Reading an antibody interface on a SnoaL-like protein

The target, a SnoaL-like domain-containing protein from the Mycobacterium simiae complex: MTELNHPQPQLVFDIVDTMDVDKLATLFAEGARVVFGNQAPYVGQEAIKRGAKDFFDTIAGLKHTLMRVWEVGDDTIAHVEATYQRKDGTEVSLPVATIYHTNGDGKIDDYRVFFDVTPIYM

The starting antibody Fv: VH: EVQLLESGGGLEQPGGSLRLSCVVSGFTEKPIFENWVRQAPGKGLEWVAIILPVGNLTYHADSVKGRFTISRDDSKNTLFLQMNNLRAEDTAVYYCTTQIITKENGGTYFWGQGTLVTVSS VL: DIVMTQSPLSLPVSPGEPASISCRSTQSLLFEDRNLLDWYLQKPGQSPQLLIYLASNRASGVPDRFSGSGSGTYFTLKISRVEAEDFGVYYCVQRLEFVYTFGQGTKLEIK

Numbering runs sequentially along each chain, and antibody residues are marked VH or VL. On the target, the site took in a helical patch from D54 to T58, another from V117 to Y121, and the terminal M122. Beside them lay the strand residues R86 and T90 to L94, the K87–D88 loop and Q39. All structures were modeled rather than measured, so every effect on binding is a prediction.

The starting design served as the first lead, and each mutant was built on the current lead and compared with it.

The first mutant combined VH E34→R/I101→L/G107→A with VL E32→Q, and by the model's reckoning it was a stronger binder. In CDR-H3, isoleucine at VH 101 had rested on target K87, D88 and Y121, whereas leucine lay along R86, K87 and D88. In CDR-L1, glutamine at VL 32 traded packing on target V92 for a hydrogen bond to the backbone of S93. VH 34 and 107 made no lasting target contact before or after. The gain could not be assigned to any one mutation, and all four were carried forward.

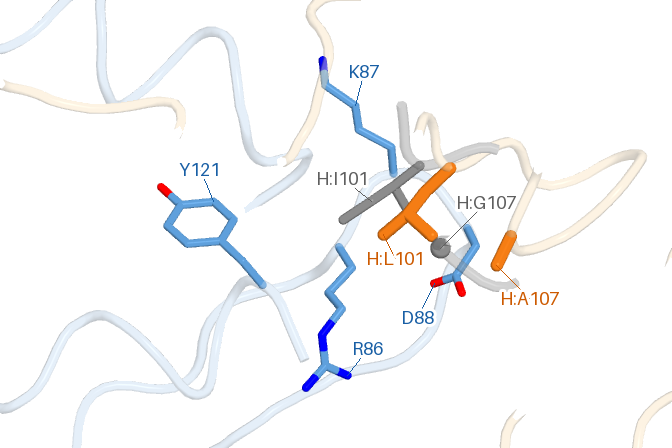
VH I101→L/G107→A with target R86, K87, D88 and Y121; in the close-ups, old side chains are gray, new ones orange and target residues blue. Only one of the repeated predictions is pictured each time, with dashes for its possible hydrogen bonds; the text follows the consensus of the predictions, so the two can differ.

VH P53→K, in CDR-H2, left the antibody a much weaker predicted binder. Proline had sat against target T58 and Y121, while lysine only grazed D54 and T58, and VH K30 lost its hold on those same two residues. A long, charged chain was probably a poor substitute for a compact ring here, even with an aspartate nearby.

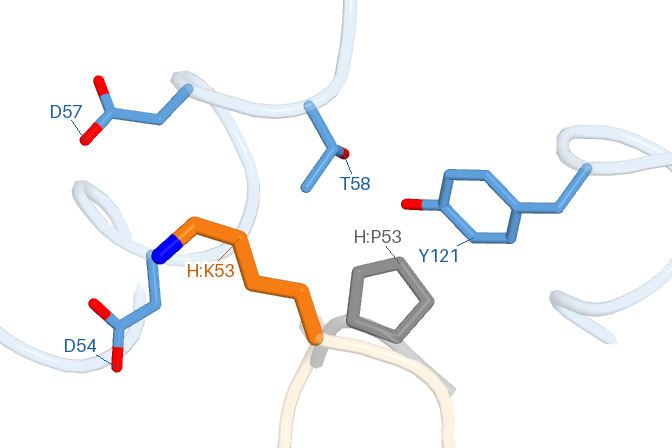
VH P53→K with target D54, D57, T58 and Y121.

From what the model said, VL F98→L likely had little effect on binding. This CDR-L3 phenylalanine had touched target T118 and M122, and leucine retained only T118. An aromatic ring seemed dispensable when another hydrophobic group replaced it. The lead kept phenylalanine.

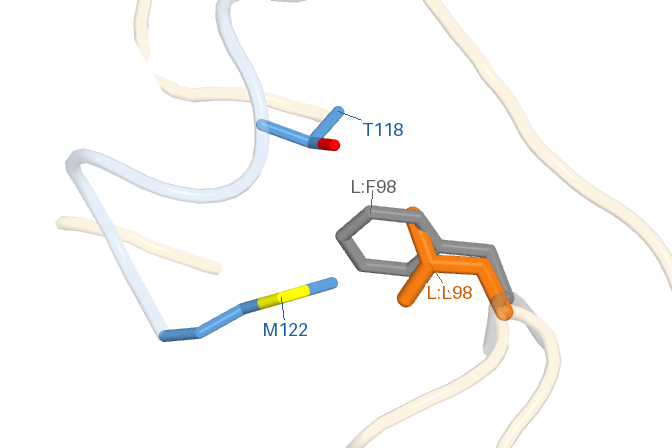
VL F98→L with target T118 and M122.

If tested, VH F33→T should come out ahead of the current lead. Both side chains at this CDR-H1 position merely brushed target Y121, and the new contacts arose elsewhere. VL F31 packed on target M122, VL Q32 packed on S93, and VL R95 hydrogen-bonded to the M122 backbone. Removing a bulky ring may have let the light chain settle closer. This mutant became the lead.

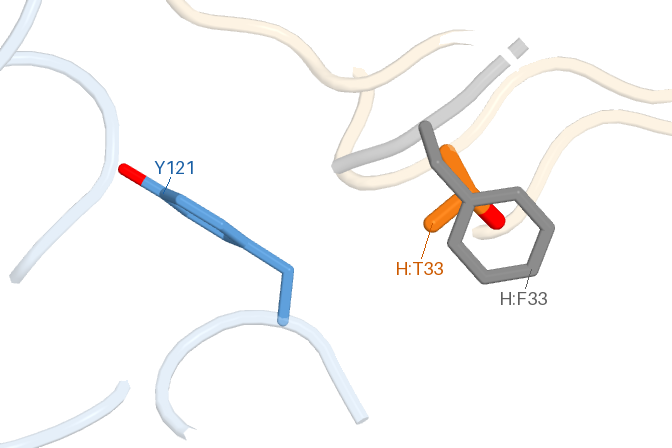
VH F33→T with target Y121.

Predicted binding worsened with VH I32→R next door. Like isoleucine, arginine packed on target Y121, and it added a hydrogen bond to the I120 backbone, but it also brought positive charge close to R86. VL R95 and VL F98 lost contacts with target M122. Repulsion and extra length plausibly outweighed the new bond, and isoleucine stayed.

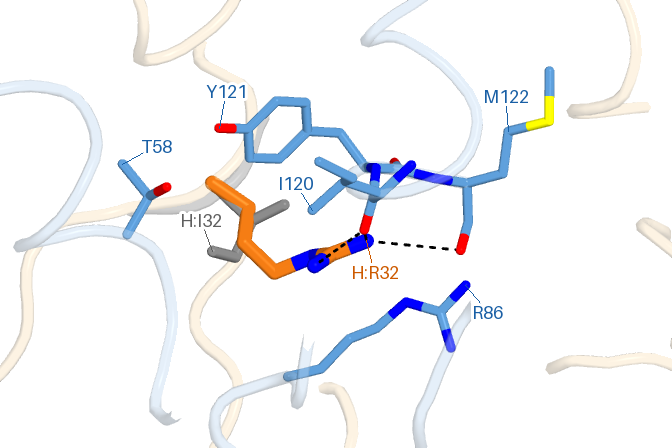
VH I32→R with target T58, R86, I120, Y121 and M122.

In simulations of the complex, VH E29→D/L52→Q bound far less favorably than the current lead. The CDR-H1 glutamate had formed a salt bridge with target K87, and the CDR-H2 leucine had packed on Y121. Shortening the acid or making the leucine polar could each have done harm, but the model found no reliable placement for this mutant, so its contacts could not be read. It was dropped.

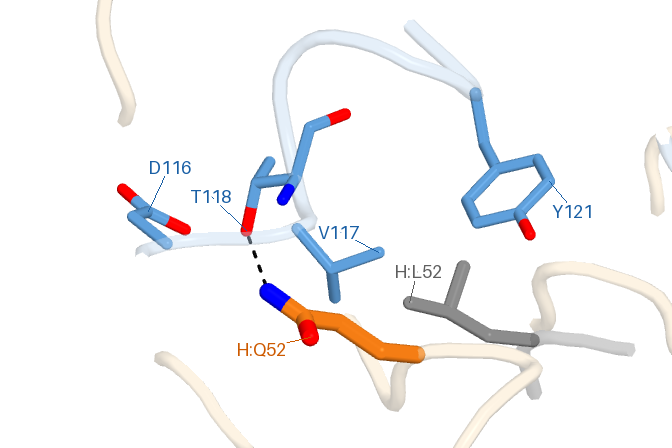
VH L52→Q with target D116, V117, T118 and Y121.

The model reckoned VL Y100→D about as good a binder as the current lead. The CDR-L3 tyrosine had only skimmed target Y121 and M122, and aspartate made no steady contact, suggesting that the ring contributed little. VL F31 and VL R95 also lost contacts with target M122, at no evident cost. The lead was unchanged.

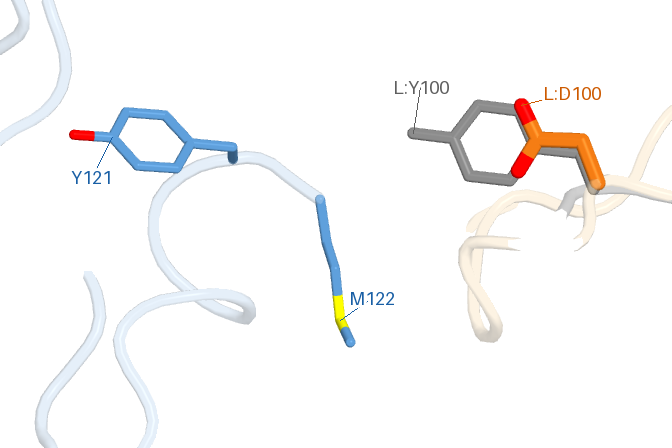
VL Y100→D with target Y121 and M122.

VH L101→F left the antibody an equally good binder, or nearly so, in the predictions. Phenylalanine preserved the packing on target R86, K87 and D88 and reached Y121 too, while the light chain gave up contacts with S93 and M122. The position evidently had room for a ring, though gains and losses may have canceled. Leucine was retained.

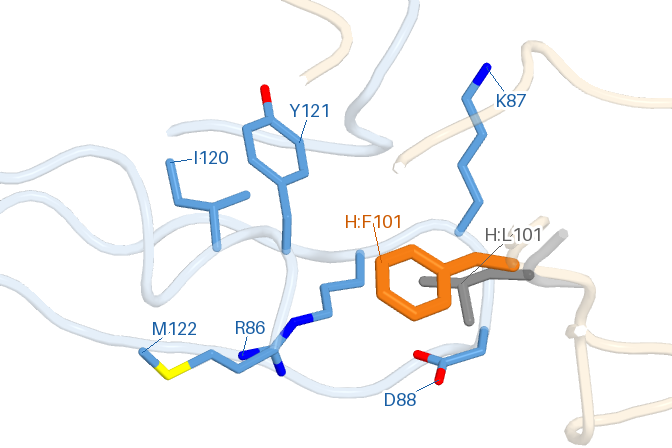
VH L101→F with target R86, K87, D88, I120, Y121 and M122.

According to the model, VH P53→V likely diminished binding. Valine made no lasting target contact where proline had met T58 and Y121, although VH V54 picked up T58. Since both lysine and valine fell short, proline's shape or its restraint of the loop probably mattered more than hydrophobicity alone. Proline stayed.

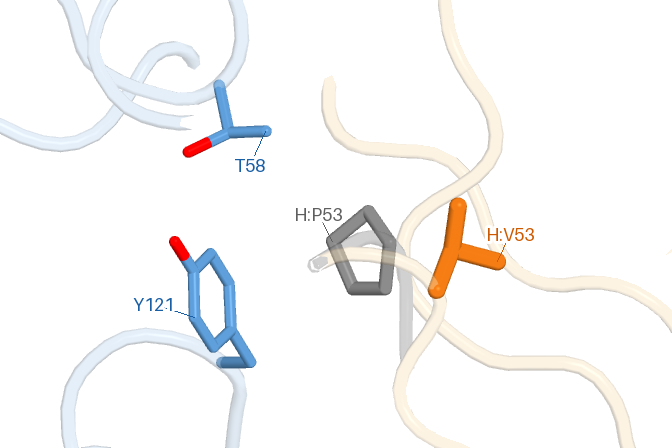
VH P53→V with target T58 and Y121.

VL V99→P/Y100→I would be expected to come out ahead of the current lead in a test. Isoleucine packed on target M122, which tyrosine had scarcely reached, and a branched aliphatic group is a natural partner for methionine. VL 99 had no steady target contact in either form, though proline may have stiffened CDR-L3. Elsewhere, VH T33 closed onto target Y121 and VH Y59 hydrogen-bonded to T118. The pair entered the lead together, their contributions unseparated.

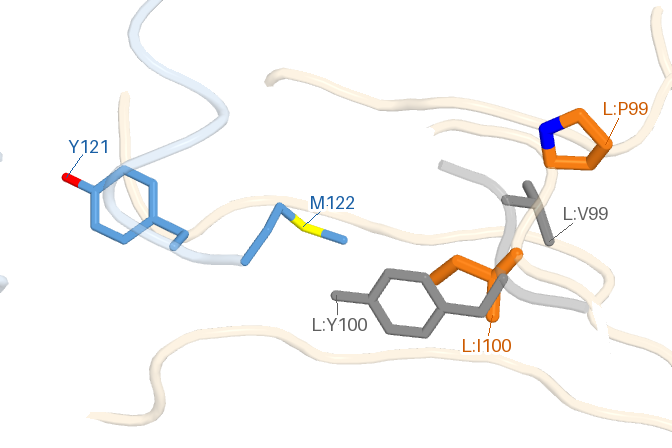
VL V99→P/Y100→I with target Y121 and M122.

Modeled binding worsened sharply with VH K30→N/L52→Q/L57→V plus VL F98→Y. Lysine at VH 30 had lain on target D57 and T58, but the shorter asparagine hardly reached D57. Glutamine at VH 52 exchanged packing on target T118 and Y121 for a hydrogen bond to T118. VH 57 stayed peripheral, and tyrosine at VL 98 kept target T118 but lost M122. Thinner packing across both helical patches was a plausible cause, and none of the mutations was kept.

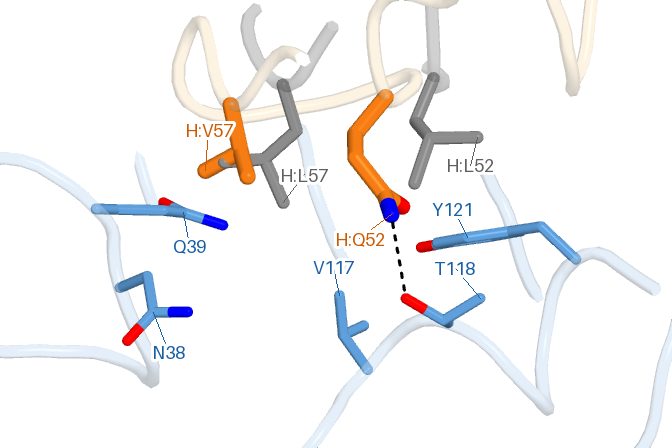
VH L52→Q/L57→V with target N38, Q39, V117, T118 and Y121.

In the simulated complex, VH V54→F/I100→D bound much less favorably than the current lead. The CDR-H2 valine had nestled against target F55, V117 and Y121. Phenylalanine lost V117 and spread onto F36, Q39 and D54, while VH K30 and VH I32 came away from the target. The ring may have displaced CDR-H1, or the new charge at VH 100, which had no steady target contact, may have disturbed CDR-H3. The mutant was set aside.

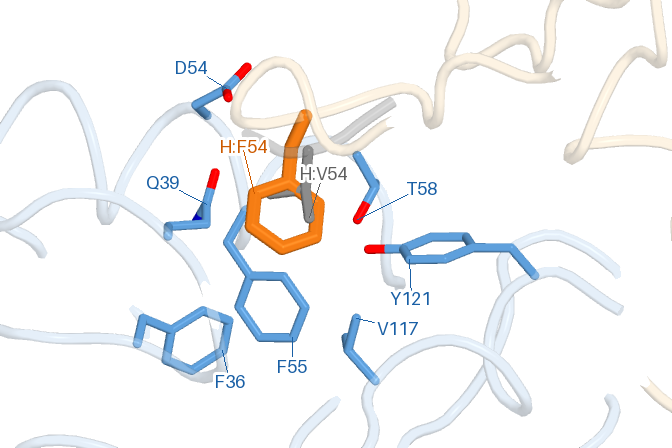
VH V54→F with target F36, Q39, D54, F55, T58, V117 and Y121.

VH I50→M/G55→K with VL F31→L/R34→N was, as the model judged it, a far weaker binder. VH 50 still packed on target M122, and the VH 55 backbone gained a hydrogen bond to Q39. In CDR-L1, however, leucine at VL 31 lost the ring's contacts with target V92 and P119. Asparagine at VL 34 gave up arginine's packing on target R86 and T90 and its bond to the M122 backbone. Both replacements may have been too short, but the whole antibody shifted, obscuring individual effects. The lead stood.

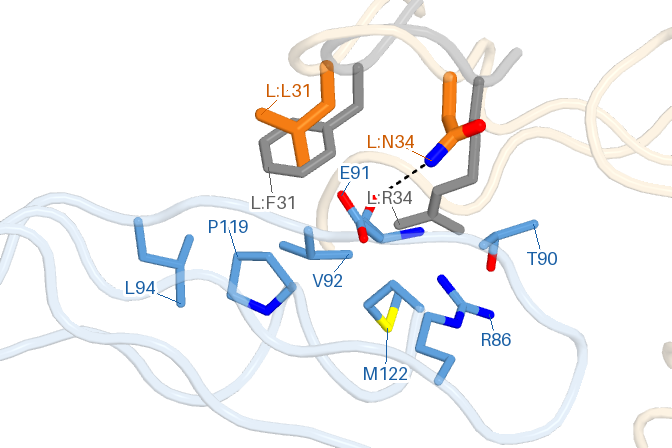
VL F31→L/R34→N with target R86, T90, E91, V92, L94, P119 and M122.

VH T33→M/L101→I with VL Q32→E/I100→Y left a much weaker computed binder. Methionine at VH 33 still met target Y121, and the other three mutations restored starting residues. VH 101 lost target R86, VL 32 lost its hydrogen bond to S93, and VL 100 lost M122. This supported the earlier substitutions as a group without singling one out, and the lead retained them.

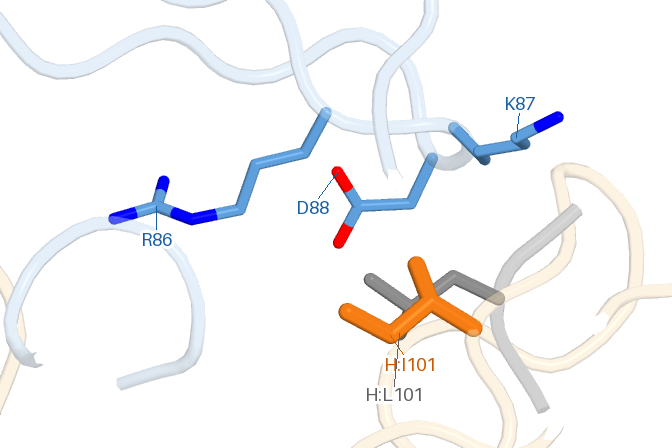
VH L101→I with target R86, K87 and D88.

The model indicated that VH V54→N/Q99→I/G106→K with VL R95→Q likely reduced binding greatly. Asparagine at VH 54 hydrogen-bonded to target Q39 and kept F55 and Y121, but lost V117. VH 99 and 106 lost only glancing contacts. Glutamine at VL 95 removed a positive charge near target R86 and still packed on M122, yet no longer bonded to its backbone. A polar group in a hydrophobic patch and the missing bond were both possible causes, and the mutant was discarded.

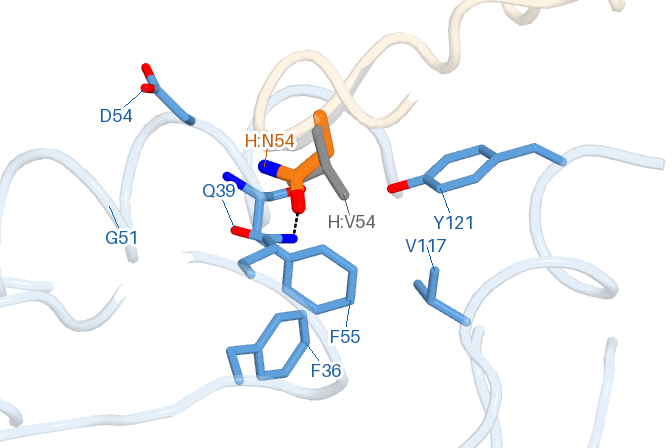
VH V54→N with target F36, Q39, G51, D54, F55, V117 and Y121.

If tested, VH L101→M with VL F98→D should fall far behind the current lead. Methionine covered target R86, K87, D88 and Y121, much as the tolerated phenylalanine had. Aspartate at VL 98 abandoned target T118 and M122, and both VH T33 and VH L52 lost Y121. Because leucine had been acceptable at VL 98, the short, charged aspartate was the likelier cause, though it was not tried alone. Neither mutation was kept.

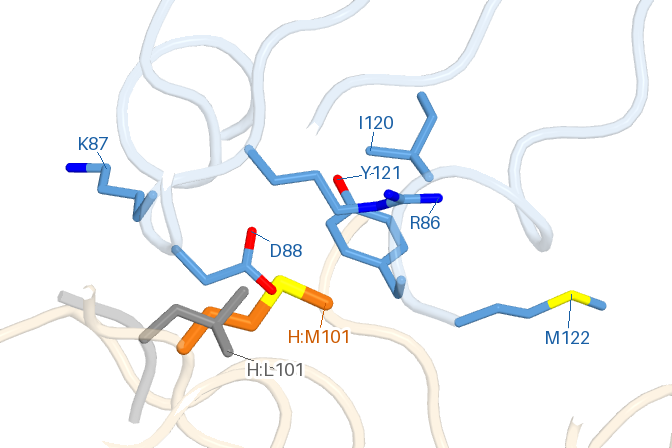
VH L101→M with target R86, K87, D88, I120, Y121 and M122.

The best design overall was therefore the lead carrying VH F33→T/E34→R/I101→L/G107→A and VL E32→Q/V99→P/Y100→I. It was predicted to bind far better than the start, and its interface was modeled with confidence.

Its sequence: VH: EVQLLESGGGLEQPGGSLRLSCVVSGFTEKPITRNWVRQAPGKGLEWVAIILPVGNLTYHADSVKGRFTISRDDSKNTLFLQMNNLRAEDTAVYYCTTQILTKENGATYFWGQGTLVTVSS VL: DIVMTQSPLSLPVSPGEPASISCRSTQSLLFQDRNLLDWYLQKPGQSPQLLIYLASNRASGVPDRFSGSGSGTYFTLKISRVEAEDFGVYYCVQRLEFPITFGQGTKLEIK

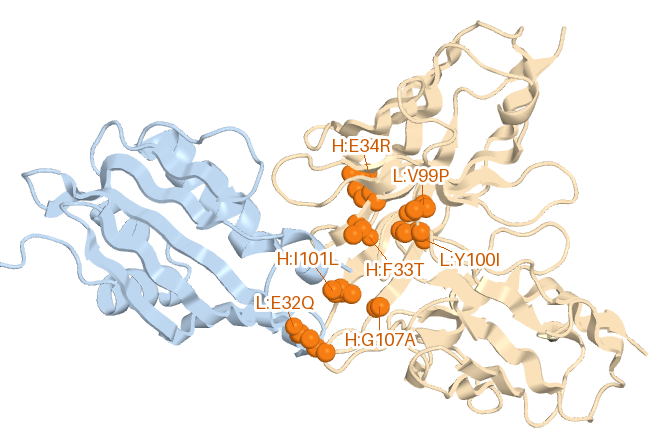
The final complex, with the target pale blue, the antibody pale orange and side chains that differ from the start as orange spheres.

The predictions favored a binder that surrounded target Y121 and M122 with closely fitted, mostly nonpolar side chains. On the Y121 side, single mutations supported isoleucine at VH 32, threonine over phenylalanine at VH 33, and proline at VH 53. The best design also placed aliphatic VH L52 and VH V54 there. Around target M122 it used VH I50, VL L36, VL I100 and VL F98, where leucine also served.

At the edges, the favored arrangement had leucine or phenylalanine at VH 101 along target R86 to D88, lysine at VH 30 over D57 and T58, and a ring at VL 31 against V92 and P119. VL Q32 bonded to the target S93 backbone, and VL R34 and VL R95 to that of M122, although these roles were never tested singly.

The models argued against replacing VH P53 or putting arginine at VH 32 near target R86, even though the best design's light-chain arginines also lay near that residue. Less certainly, they disfavored polar residues at VH 52 and 54, a large ring at VH 54 and an acid at VL 98. An added hydrogen bond or a wider footprint brought no predicted benefit in mutants that lost packing elsewhere.